Tuning a nanobody against UPF0342 protein CN497_20185

The starting design was a nanobody lying across the helices of UPF0342 protein CN497_20185, from Bacillaceae, touching them with all three CDR loops and part of its framework. The structures and binding effects described here, however plausible, were computed and never measured.

Target sequence: MDVNLYNMTHDFERVLRRSNEFKSLKNIYREVNADPETKKLFNKFHNLQIELQNKQMTGQKIMRDEIEEVQKIGEVVQKNEIIVRLTEAEQRMNILIMELSKIITKPLQELYGKFEER

Starting nanobody: EVQLLESGGGEVQPGGSLRLSCAASGFDFLLYTMSWYRQAPGKQREWVSYINPYGRPSYAESVKGRFTISRDNAKNTLYLQMSSLRAEDTAVYYCAKSKNPFLIVALIVNMDVWGQGTLVTVKP

Numbering runs sequentially along each chain, with no antibody scheme. In CDR1, Y32 hydrogen-bonded to target Q56. In CDR2, Y54 lay against target F45, Q71, G74 and Q78, while R56 bonded to the backbone of that Q78. In CDR3, F102 nestled among target L52, I62 and V70, and I104 met target F45 and T87. Framework Q44 and R45 reached target K102. This design was our first lead.

1. The first mutant combined Y54R and R56I, and the predicted effect was strongly negative. It could not be placed reliably on the target. Losing the ring beside target F45 or the arginine's bond to target Q78 may have been responsible.

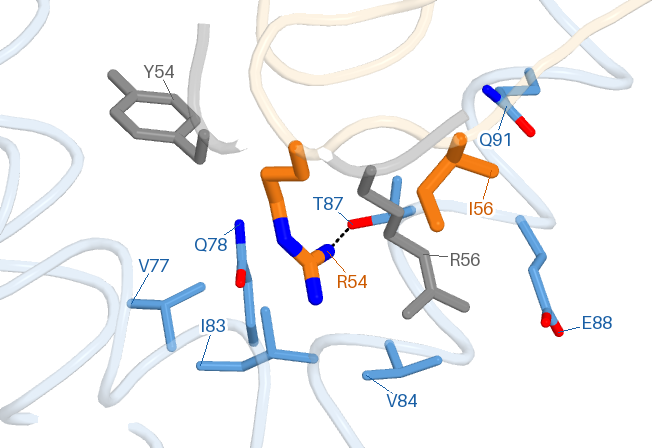
Y54R and R56I near target Q78, V84 and T87, with old side chains gray, new ones orange and target residues blue. Each close-up shows one of several predicted models, with close polar atoms joined by dashes; some don't hold up in repeat predictions, and the text doesn't count them.

2. Together, Y32F, Y54A, F102H and V109G were expected to hurt badly. No dependable binding position emerged. The mutations removed a hydroxyl near target Q56, stripped away one ring and made another more polar, so blame could not be assigned.

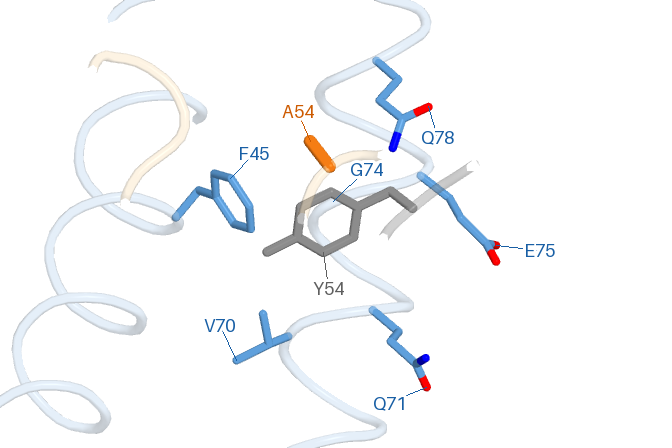
Y54A beside target F45, G74 and Q78.

3. Y54F alone left predicted binding about the same, and the current lead stayed. Phenylalanine kept tyrosine's neighbors and its backbone bond to target Q78, suggesting that the hydroxyl was dispensable.

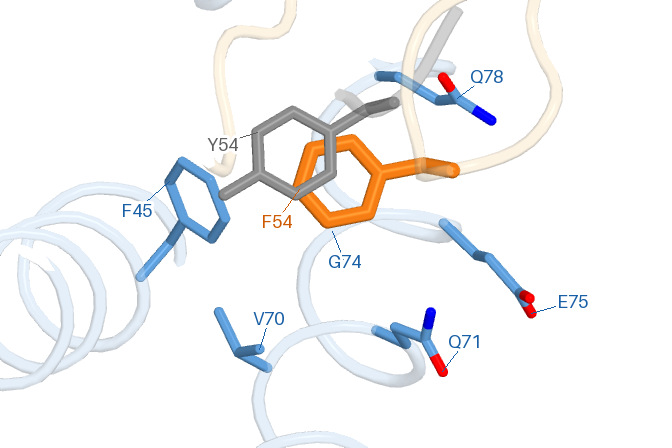
Y54F beside target F45, Q71, G74 and Q78.

4. With L103T and I108S, the predicted effect was neutral, and neither was kept. Binder position 103 only grazed target Q49 and Q53 either way. Serine gave up isoleucine's contact with target M98, which apparently mattered little.

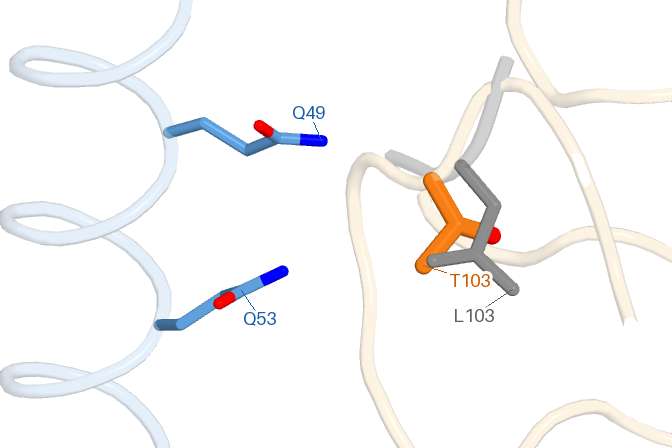
L103T near target Q49 and Q53.

5. The L107N mutant was predicted to bind much more tightly and became the current lead. In CDR3, leucine had rested on target N94; asparagine instead hydrogen-bonded to target Q91 and touched I95. An amide probably suited this partly polar stretch of helix. Elsewhere, binder R56 gained a salt bridge with target E81.

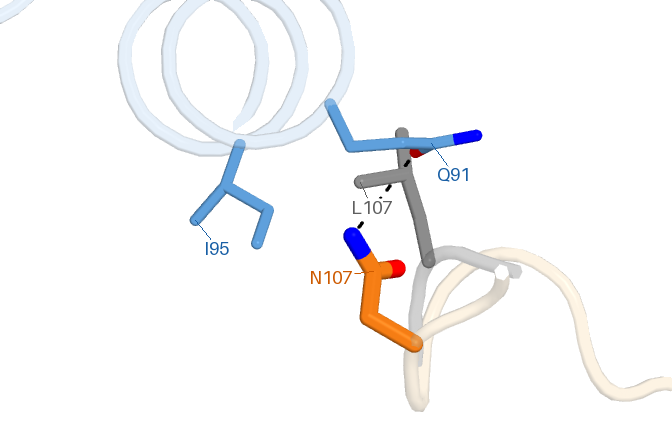
L107N with target Q91 and I95, the old binder overlaid on the new pose.

6. With V105S, the modelled interface deteriorated. Serine hydrogen-bonded to target E90 but surrendered valine's packing against target T87, E88 and Q91, and binder R56 lost its salt bridge. The new bond seemingly did not repay those losses.

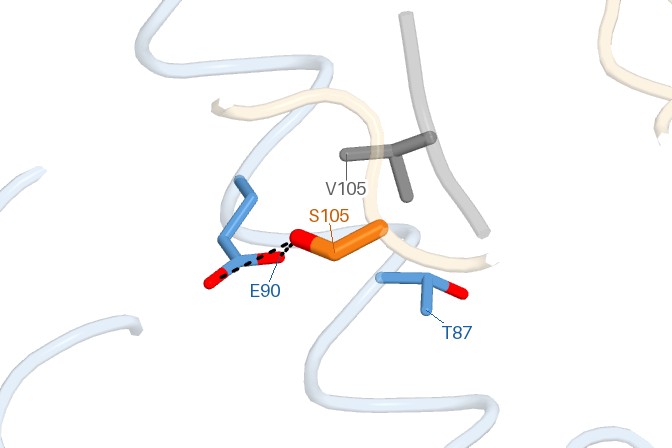
V105S with target T87 and E90, the old binder overlaid on the new pose.

7. Combining Y32R, Y54N, R56Q and N110Y was expected to hurt severely. The original residues had made hydrogen bonds with target Q56, Q78 and Q91. Disturbing all three loops left no trustworthy pose from which to read new contacts.

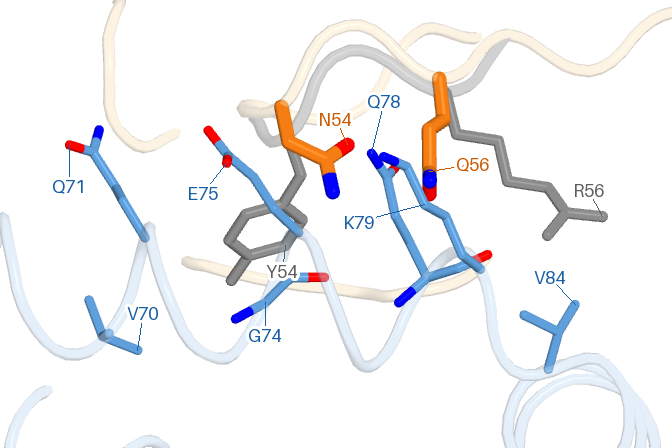
Y54N and R56Q near target G74, Q78 and V84, the mutant overlaid on the earlier pose.

8. For Y54S, G55T, F102V and V105N, the predicted effect was negative. The nanobody sat differently, with T55 bonding to target Q91. However, S54 retained only target F45, while V102 and N105 hardly reached the surface. The smaller residues probably could not replace the rings' packing.

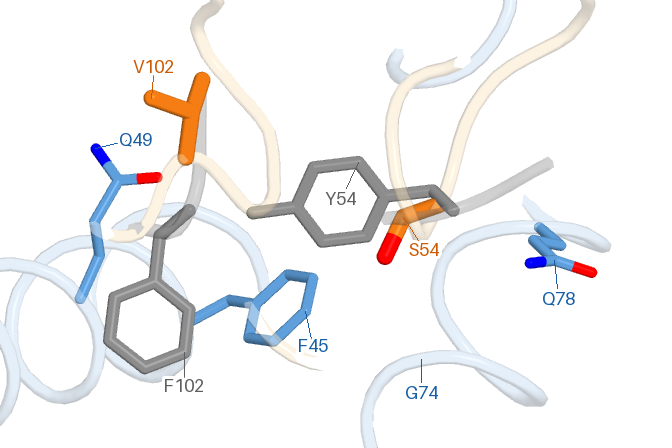
Y54S and F102V near target F45, Q49 and Q78, the old binder overlaid on the new pose.

9. With Y54F, P101V, I108E and V109A, the modelled interface improved, and all four entered the current lead. V101 kept proline's contacts and added hydrophobic target L52, while F54 reached target V70. E108 only brushed target M98, and A109 lost contact with it. As the pose shifted, binder Q44 met target K102 and Q109, and binder Y50 bonded to target Q91. No single mutation could claim the gain.

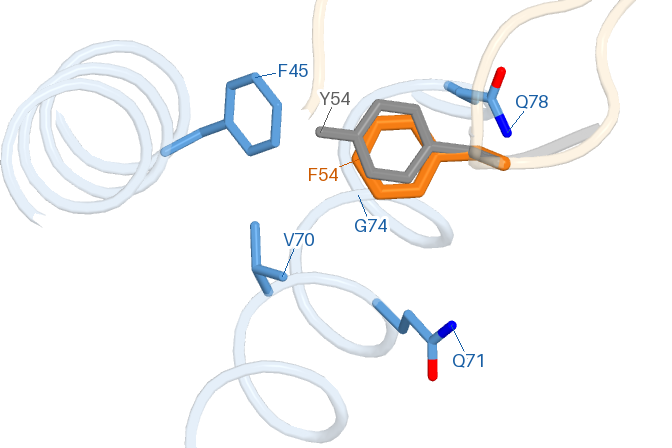
Y54F with target F45, V70 and Q78, the old binder overlaid on the new pose.

10. The mutant carrying Y32L, F54Y, F102L and L103R was predicted to bind far more weakly. L32 lost the hydrogen bond to target Q56, and L102 let go of target L52. Y54 kept most of the ring's packing, and R103 remained peripheral. The lost Q56 bond was a plausible cause, though it was not isolated.

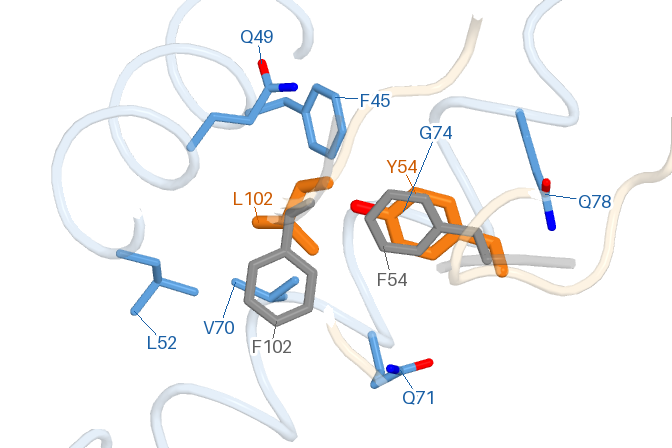
F54Y and F102L among target F45, Q49, L52 and V70.

11. V101P with E108A was expected to hurt. Restoring proline dropped the packing on target L52 and Q56, while alanine made no lasting contact. The pose shifted, and binder Q44 and Y50 lost their recent gains. This fitted a useful role for valine without proving it.

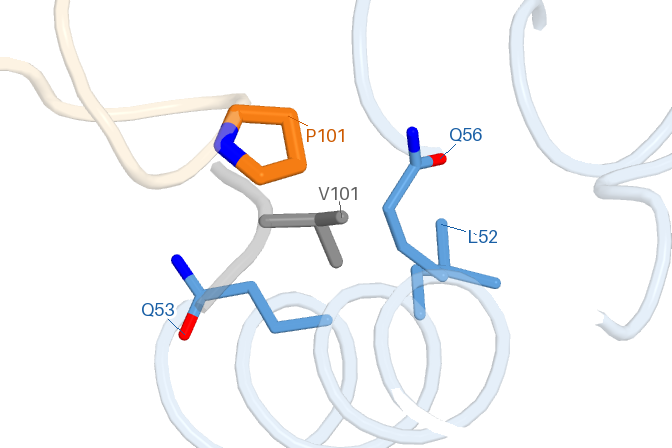
V101P beside target L52, Q53 and Q56.

12. For F102W, the predicted effect was sharply negative. Tryptophan kept the same partners, target Q49, L52 and V70, so its own contacts did not explain the drop. Its bulk may have disturbed the fit, since binder V101 left target L52 and binder Q44 left target K102 and Q109.

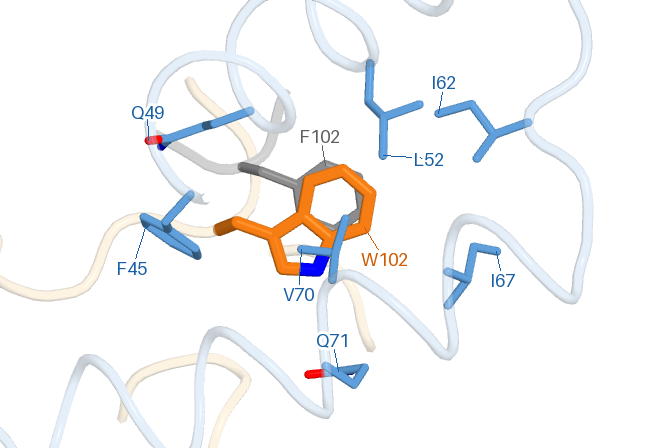
F102W among target Q49, L52, I62 and V70.

13. The R56L mutant was predicted to bind more weakly. Leucine lay against target V77 and Q78 in a shifted pose, but its side chain could not donate arginine's hydrogen bond to the Q78 backbone. That polar link appeared more valuable than the added packing.

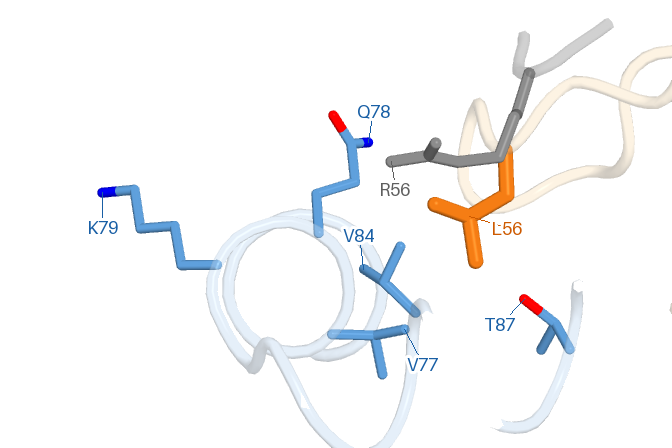
R56L near target V77, Q78 and V84.

14. With N100Y, the modelled interface deteriorated. Both side chains leaned on target Q53, offering no local explanation. The cost may have been indirect, as binder Y50 lost its bond to target Q91 and binder Q44 lost its packing.

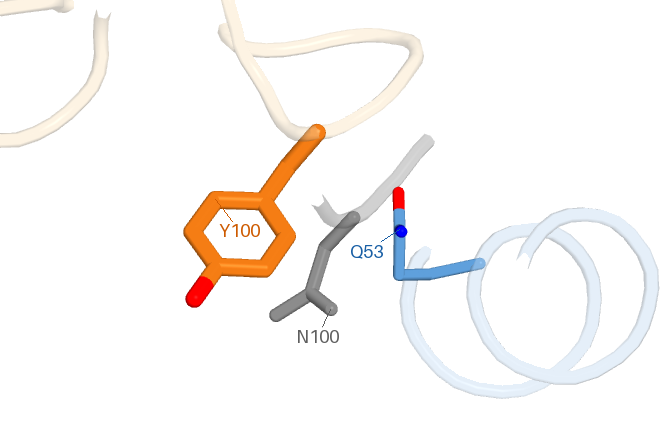
N100Y beside target Q53.

15. Pairing F54N with N100R was expected to hurt greatly. N54 bonded to the backbone of target Q71 and touched E75, but abandoned the patch around target F45. R100 scarcely met target Q53, and in the shifted pose binder Y32 lost its bond to target Q56. Removing the ring again seemed costly, although either mutation could have contributed.

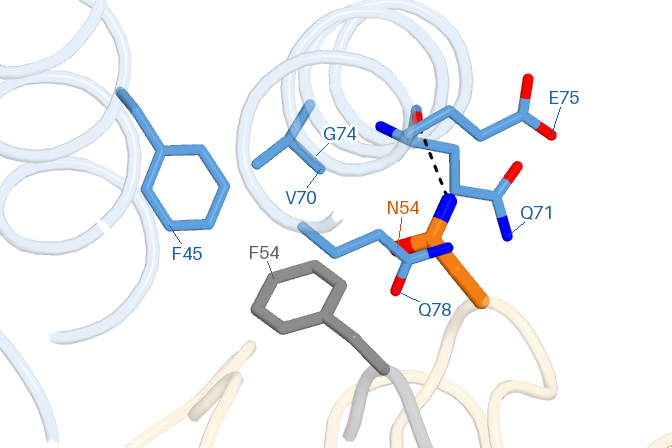
F54N near target F45, Q71 and E75.

16. F102L with I104L was expected to help, and both joined the current lead. L102 kept its backbone bond to target Q49 and its contact with V70, trading target L52 for packing on F45 and Q49. L104 retained target F45 and added V77 and T87. The two leucines may have fitted this largely hydrophobic surface better as a pair.

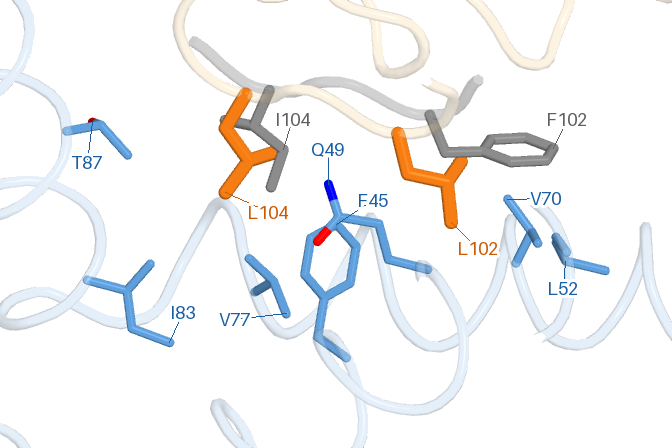
F102L and I104L among target F45, Q49, V70, V77 and T87.

That mutant was the best overall, predicted to bind much more tightly than the starting design, with a confidently modelled interface. It carried Y54F, P101V, F102L, I104L, L107N, I108E and V109A.

Final nanobody: EVQLLESGGGEVQPGGSLRLSCAASGFDFLLYTMSWYRQAPGKQREWVSYINPFGRPSYAESVKGRFTISRDNAKNTLYLQMSSLRAEDTAVYYCAKSKNVLLLVANEANMDVWGQGTLVTVKP

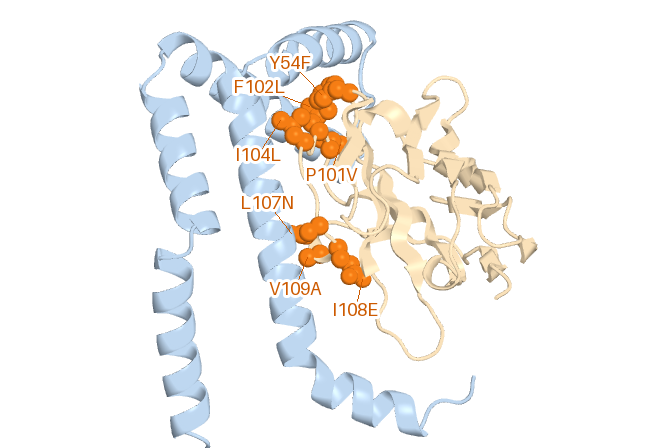
The final complex, with the target pale blue, the binder pale orange and side chains that differ from the start as orange spheres.

So what did this target want from a binder? The predictions favored hydrophobic cover around target F45, V70 and V77, supplied by an aromatic ring at binder position 54 and the leucine pair at 102 and 104. Beside these, they favored valine at 105 against target T87 and, less certainly, valine at 101 against target L52.

Around that core, they favored polar partners. The clearest gain came from binder N107, which bonded first to target Q91 and, in the final design, to target N94. Binder R56 held the backbone of target Q78, and binder Y32 bonded to target Q56, although Y32 was never mutated alone.

The predictions argued against tryptophan at binder position 102, tyrosine at 100, serine at 105 and leucine at 56. They also disfavored every mutant lacking the ring at 54, though each of those carried other mutations too.